Tuning a nanobody against a helix-turn-helix regulator

The target is a helix-turn-helix transcriptional regulator from Lactobacillaceae, possibly just one domain of it.

Target sequence: MGISEKIKQCRKQKNLTQKDLADELHLSRKTISGWENGRGYPDIKSITQLSDIFGISVDDLLRDDNLLEHYADQDKRSLLANKIAQLHII

Starting nanobody, numbered sequentially along the chain: QVKLEESGGGLVQAGGSLRLSCAASGSTSSIFAMGWFRQAPGKEREFVADILWSDGTTYYADSVKGRFTIYRDNYKNTVYLQMNSLKPEDTAVYYCNAFLTADAQRYWGQGTQVTVSS

The predicted pose of the binder on its target:
């Protein structure tokens, strides 16, 4: 299951509207809708916050997703890898 | 199932300062964020400020940036709102709130009145 479907399913399981989730993340509802419909990808901060709100690990949130294909910049891929190591998630 | 208890409201002259406090008790282990909303008579409740529990990141409504400061006690489940340079437009009931990840629910205090006279 890709991250778009996971965000949508987890949000619904928590009885949160897209606006509720957006408010907690200090993002627009349009941003949440974009993630759920494959029109955008959460940044690292948002991934960690989604993990906290949904009560699932970052590994489970990102499982079966092609994370590195969503980040075109080599520096962003390196930053993502460093953040994951710093969080001791894997 | 948290209880939020606000204090520190009152009457103050324009240009004055107040500090609001909010203490969380009960099942507090899953606090994601705590903060403040306000509601003036005849208006909708509006966001004022909050602070994330994980890293201390703060967010402010544009109307209060530079005048209000939110902070937490590192050893308590307590959040403070320092309100400086108060204006009559800041008159409202201020509601503490907390979002908990255990049930994905936002919890509210009973509110504390802040009145800023000109």
């Amino acid at each position: 299951m890709g991250i778009s479907e996971k965000i949508k399913q987890c949000r619904k399981q928590k009885n949160l509207t897209q606006k509720d989730l957006a408010d907690e993340l200090h993002l627009s509802r349009k941003t949440i809708s974009g993630w759920e419909n494959g029109r955008g990808y959460p940044d690292i901060k948002s991934i960690t916050q989604l993990s906290d709100i949904f009560g699932i690990s970052v590994d489970d949130l990102l499982r079966d997703d092609n994370l590195l294909e969503h980040y075109a910049d080599q520096d962003k891929r390196s930053l993502l890898a460093n953040k994951i190591a710093q969080l001791h998630i894997i | 199932q948290v209880k939020l208890e606000e204090s520190g409201g009152g009457l103050v002259q324009a240009g004055g300062s107040l500090r609001l406090s909010c203490a969380a008790s009960g099942s507090t282990s899953s606090i994601f964020a705590m903060g403040w909303f306000r509601q003036a008579p005849g208006k909708e409740r509006e966001f004022v400020a909050d602070i994330l529990w994980s890293d201390g990141t703060t967010y402010y409504a544009d109307s209060v940036k530079g005048r209000f400061t939110i902070y937490r006690d590192n050893y308590k489940n307590t959040v403070y709102l320092q309100m400086n340079s108060l204006k009559p437009e800041d008159t409202a009931v201020y509601y503490c709130n907390a979002f908990l990840t255990a049930d994905a629910q936002r919890y509210w205090g009973q509110g504390t009145q802040v009145t800023v006279s000109s």

However plausible they look, the structures and binding effects here are computed, not measured.

1. Does R106H reduce the binder's affinity for the target? Prediction: yes, affinity seems to fall sharply. In the starting design, our first baseline, CDR3 residue R106 forms a salt bridge with the target's E24. Histidine is shorter and mostly uncharged, so it probably cannot maintain that pairing, and the variant has no reliable binding pose.

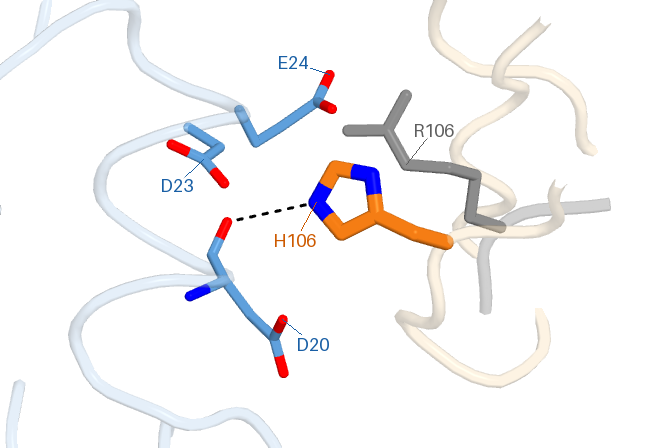
R106H near the target's D20, D23 and E24, with the old side chain gray, the new one orange and target residues blue. Each close-up shows one of several predicted models, with close polar atoms joined by dashes; the text follows the consensus of the predictions, so the two can differ.

2. Would Y59N make the binder better? Prediction: probably not; it looks unchanged. Y59 in CDR2 rests against H26, in a target loop, and asparagine keeps that contact. The aromatic ring seems dispensable in this design. The baseline keeps Y59.

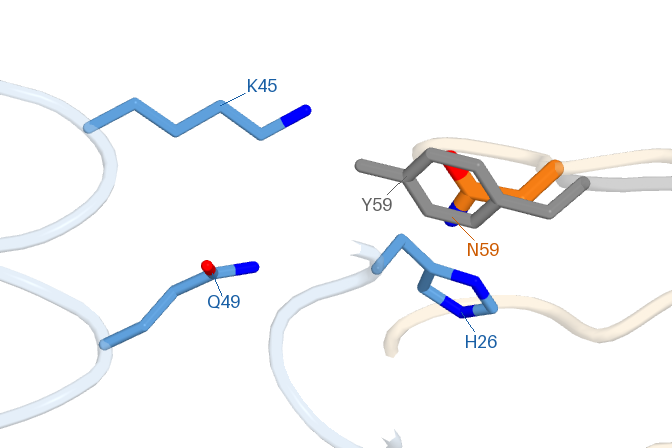
Y59N with the target's H26, K45 and Q49.

3. What do F32L and D50T together do to binding? Prediction: they weaken it greatly. F32 in CDR1 nestles against the target's E24, Q49, D52 and I53, while D50 in CDR2 touches and hydrogen-bonds to the target's H26. With both side chains changed, no convincing pose emerges, and this variant cannot separate their effects.

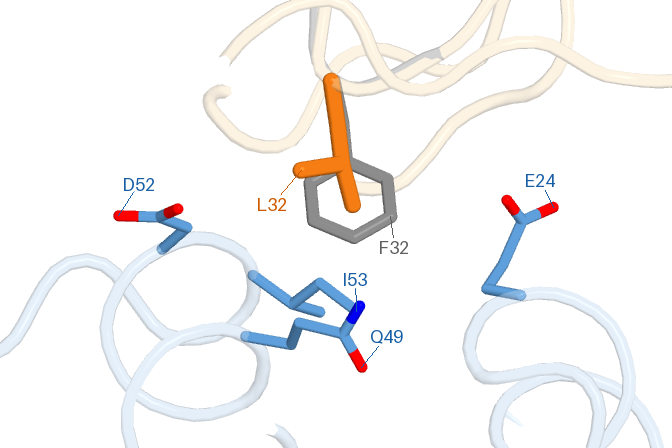
F32L laid onto the earlier design's pose, beside the target's E24, Q49, D52 and I53.

4. Does T57D reduce affinity? Prediction: no, affinity seems to increase. T57 in CDR2 only grazes K45, on a target helix. Aspartate puts a negative charge beside that lysine and forms a salt bridge, the likely source of the gain. T57D joins the baseline.

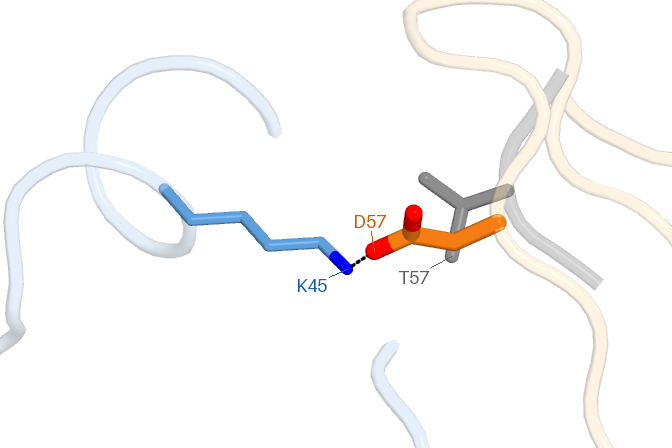
T57D beside the target's K45.

5. Would D57T with A102P make the binder better? Prediction: probably not; it looks much worse. Restoring threonine removes the bridge from position 57 to the target's K45. In CDR3, where A102 had no stable contact, proline makes a backbone hydrogen bond to the target's K14.

The pose also shifts. The binder's R106 gains contacts with the target's E24 and D20 backbone, but F32 leaves the target's Q49, and the binder's D55 loses its own bridge to K45. The binder's D50 ends up near the like-charged E24. These costs plausibly outweigh the gains, though proline's share is unclear.

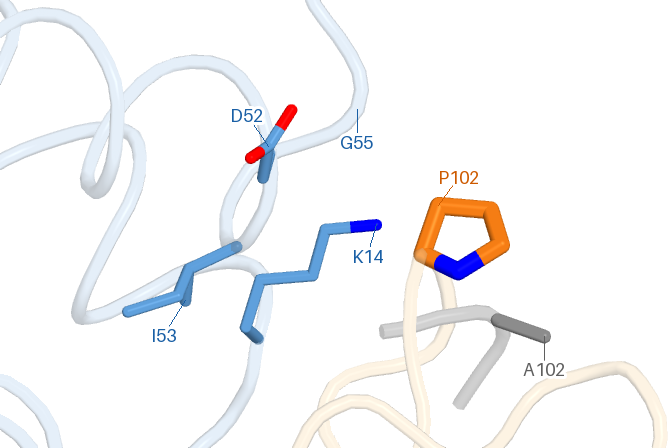
A102P with the target's K14, D52, I53 and G55.

6. What do F32Y and L52M together do to binding? Prediction: they weaken it severely. Tyrosine adds a hydroxyl to the ring lying against the target's E24, Q49, D52 and I53. Methionine replaces a CDR2 leucine that just brushes the target's E24, K45 and Q49. No dependable pose results. The hydroxyl may crowd a snug site, but either mutation could be responsible.

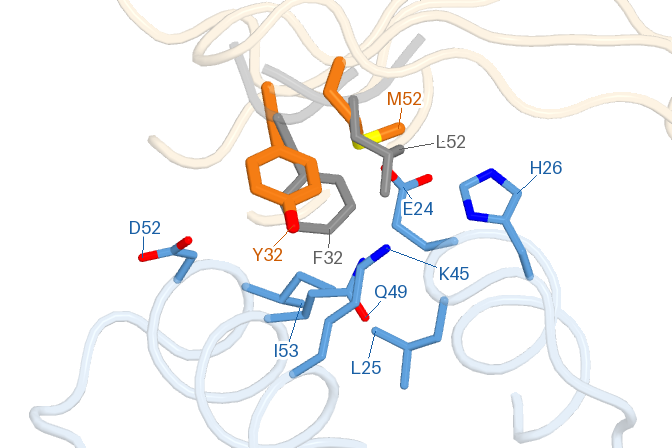
F32Y and L52M among target residues including E24, K45, Q49, D52 and I53.

7. Does F99S reduce affinity? Prediction: yes, it seems to drop steeply. F99 in CDR3 presses against the target's L16, E24 and I53, a largely hydrophobic patch. Small, polar serine presumably leaves that surface uncovered, and the model cannot place the binder with confidence.

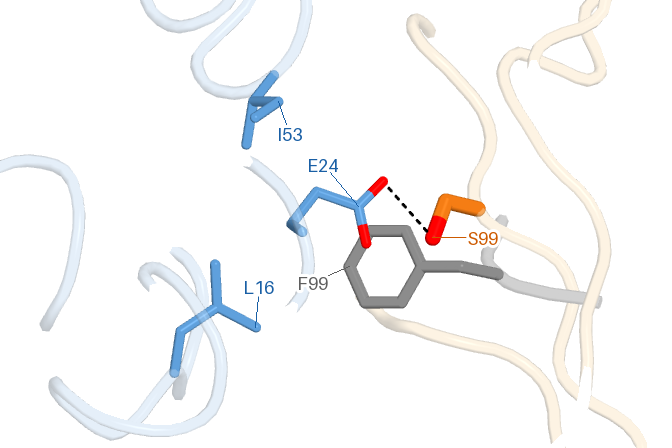
F99S with the target's L16, E24 and I53.

8. Would L52M alone make the binder better? Prediction: probably, yes. Like leucine, methionine makes only glancing contact, still with the target's E24 and Q49 but now with H26 in place of K45. Its flexible chain may fit more comfortably, though the contacts don't really explain the gain. L52M joins the baseline, which points to F32Y as the likely problem in variant 6.

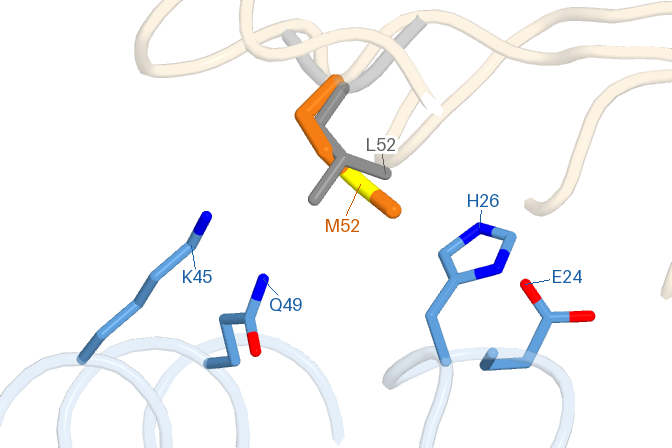
L52M with the target's E24, H26, K45 and Q49.

9. What does A102S do to binding? Prediction: nothing notable; binding holds steady. Neither alanine nor serine makes lasting contact with the target from this CDR3 position, so the added hydroxyl has no evident partner. The baseline keeps A102.

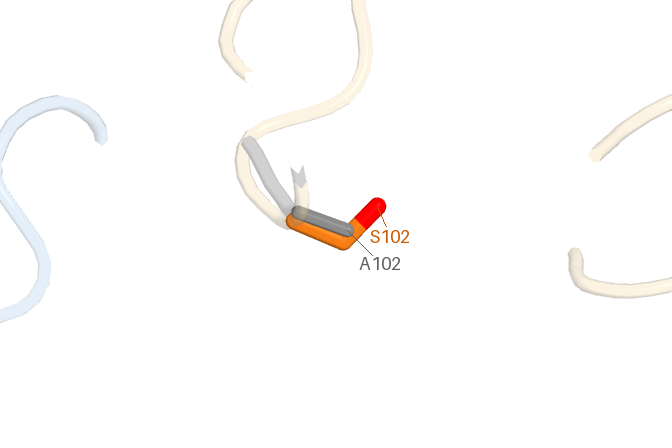
A102S, with no target residue close enough to be drawn.

10. Do F32L and Y59E together reduce affinity? Prediction: yes, it seems to decrease greatly. Leucine again replaces the ring against the target's E24, Q49, D52 and I53. Glutamate replaces a tyrosine that, in the current baseline, both touches the target's H26 and hydrogen-bonds to its K45. Glutamate might pair with that lysine in principle, but there is no trustworthy pose in which to check.

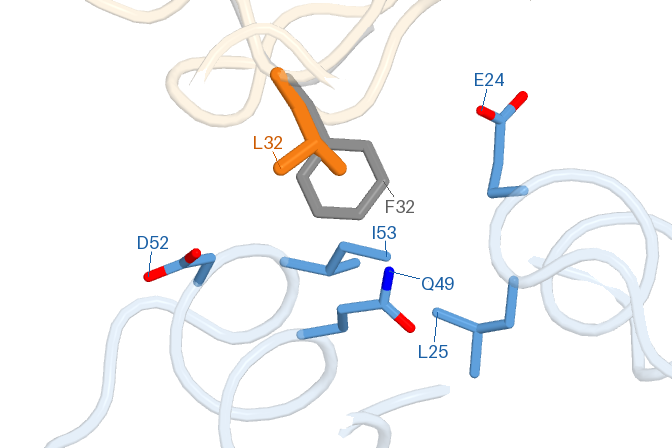
F32L laid onto the earlier design's pose, near the target's E24, L25, Q49, D52 and I53.

11. Would F99L make the binder better? Prediction: probably not; it looks far worse. Leucine preserves the greasy character facing the target's L16, E24 and I53, yet the binder finds no settled pose, just as with serine. The patch appears to need phenylalanine's size or flat shape as well.

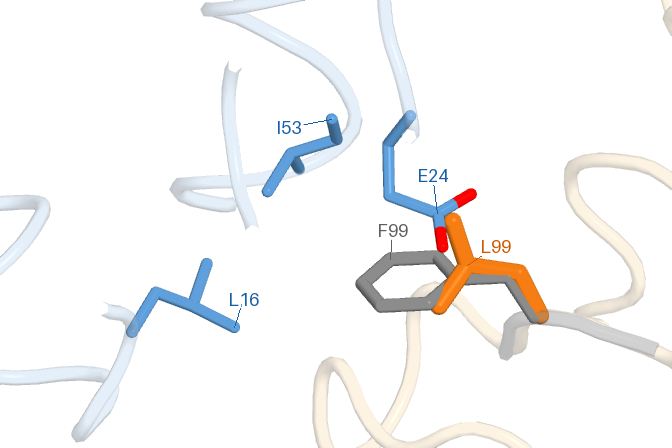
F99L laid onto the earlier design's pose, with the target's L16, E24 and I53.

12. What does Y59V do to binding? Prediction: it weakens binding substantially. Valine still touches the target's H26 but cannot hydrogen-bond to its K45, and the binder's D55 loses its bridge to that lysine too. Asparagine was tolerated here, albeit on an earlier baseline, so polarity may matter more than the ring. Y59 stays.

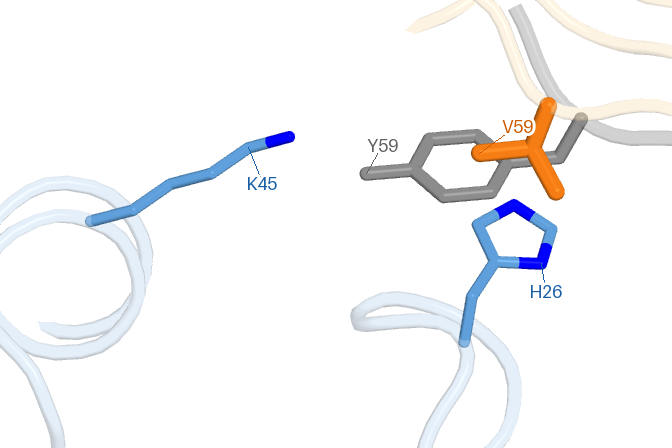
Y59V with the target's H26 and K45.

13. Do M52K and D57T together reduce affinity? Prediction: yes, affinity seems to decrease. Lysine replaces methionine's light contacts with a hydrogen bond to the target's E24 backbone, while threonine trades the salt bridge to the target's K45 for a hydrogen bond.

Elsewhere, the binder's S54 gains a hydrogen bond to the target's D52, and T101 in CDR3 leaves that aspartate and makes a backbone hydrogen bond to the target's K14. The binder's Y59 loses its bond to K45. A looser hold on K45 is a plausible cause, but M52K may contribute. Neither mutation is kept.

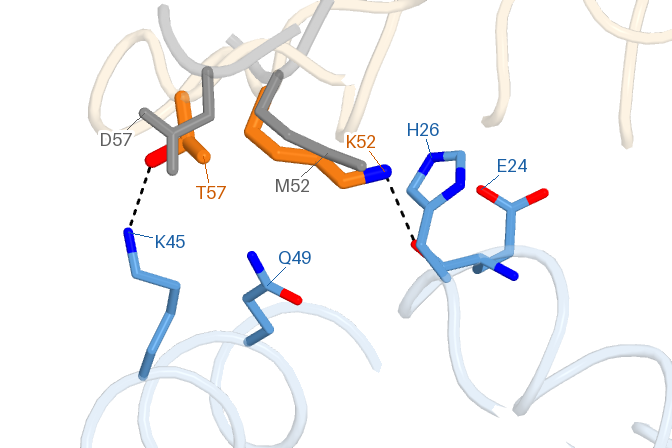
M52K and D57T with the target's E24, H26, K45 and Q49.

14. Would F99A make the binder better? Prediction: probably not; it looks much worse. Alanine leaves only a methyl group where the ring met the target's L16, E24 and I53, and no credible pose remains. Together with serine and leucine, this suggests that the site needs a large side chain to fill it.

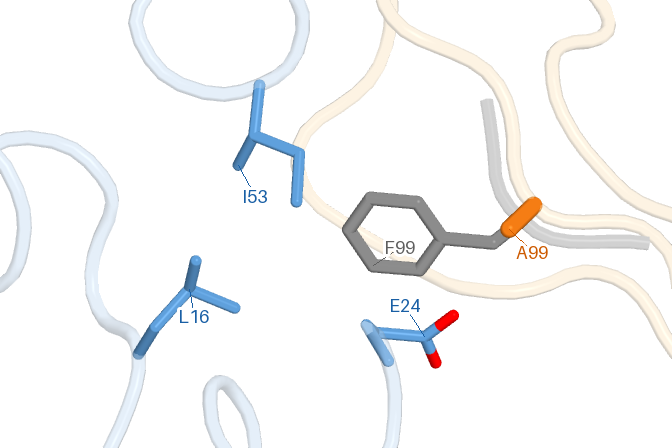
F99A laid onto the earlier design's pose, facing the target's L16, E24 and I53.

15. What does F32L alone do to binding? Prediction: it weakens binding drastically. Without the ring against the target's E24, Q49, D52 and I53, the binder's placement becomes uncertain. Leucine is probably too small or the wrong shape to span those helical residues. F32L could therefore account for variants 3 and 10, leaving the effects of D50T and Y59E unknown.

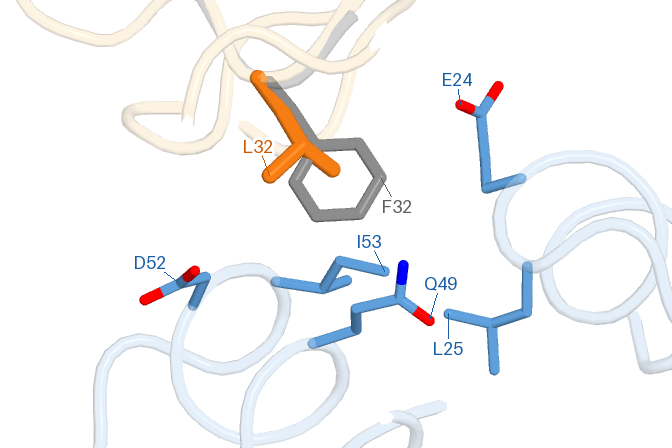
F32L with the target's E24, L25, Q49, D52 and I53.

16. Does A104F reduce affinity? Prediction: yes, it seems to fall a long way. A104 in CDR3 sits against the target's K14 and L16. Phenylalanine keeps those contacts and reaches the target's I53, while the binder's S54 gains a hydrogen bond to the target's D52. However, the binder's F99, F32 and D55 lose their contacts with the target's L16, Q49 and K45, respectively. The extra bulk seems to nudge established contacts apart, so A104 stays.

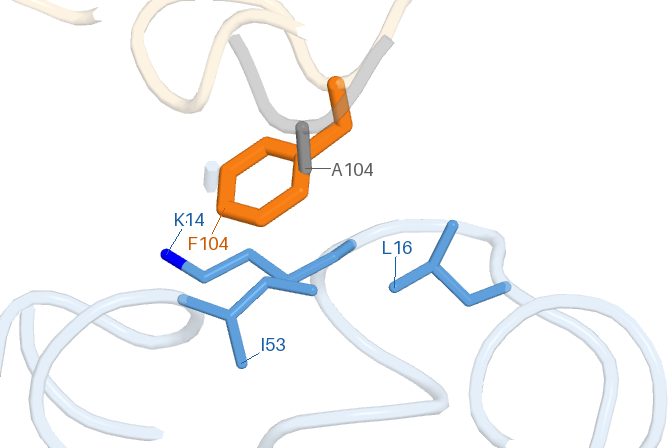
A104F with the target's K14, L16 and I53.

17. Would A33S with S54R make the binder better? Prediction: probably, yes. Neither original residue has a stable target contact in the baseline. S33 in CDR1 now skims the target's E24, and R54 in CDR2 forms a salt bridge with the target's D52. That charge pair is the more obvious explanation, but neither mutation is tested alone. Both are carried forward.

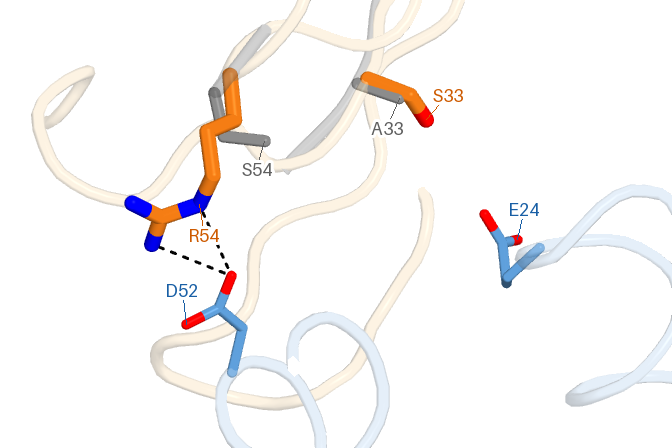
S54R and A33S with the target's D52 and E24.

The best design overall carries A33S, L52M, S54R and T57D. It is predicted to bind far better than the starting nanobody, with a confidently modelled interface.

Final sequence: QVKLEESGGGLVQAGGSLRLSCAASGSTSSIFSMGWFRQAPGKEREFVADIMWRDGDTYYADSVKGRFTIYRDNYKNTVYLQMNSLKPEDTAVYYCNAFLTADAQRYWGQGTQVTVSS

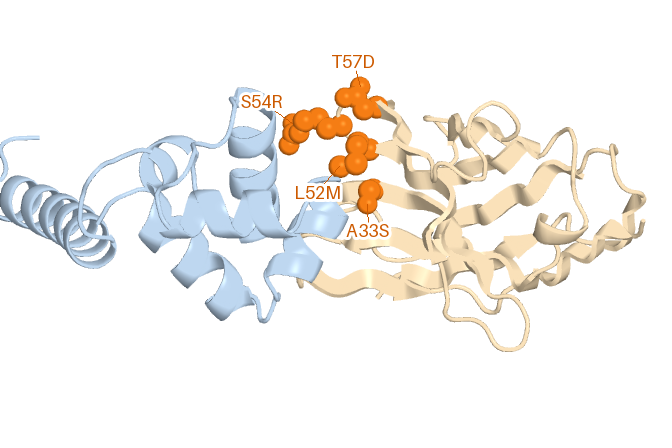
The final complex, with the target pale blue, the binder pale orange and the side chains that differ from the start as orange spheres.

What does this target want from a binder? The predictions favor phenylalanine at both 32 and 99. F32 lies against the target's E24, L25, Q49, D52 and I53, and F99 against its E24 and I53. The binder's T101 adds contact with the target's D52 and I53, while a small A104 fits beside its K14.

Around those rings, the predictions favor complementary charges: R106 for the target's E24, R54 for its D52, and D55 and D57 for its K45. The binder's Y59 also hydrogen-bonds to K45 and joins D50 and framework residue F47 around the target's H26. Methionine is preferred to leucine at binder position 52, for unclear reasons.

They argue against shrinking either phenylalanine, and probably against tyrosine at 32. They also disfavor histidine at 106, valine at 59, a bulky ring at 104, and giving up the negative charge at 57.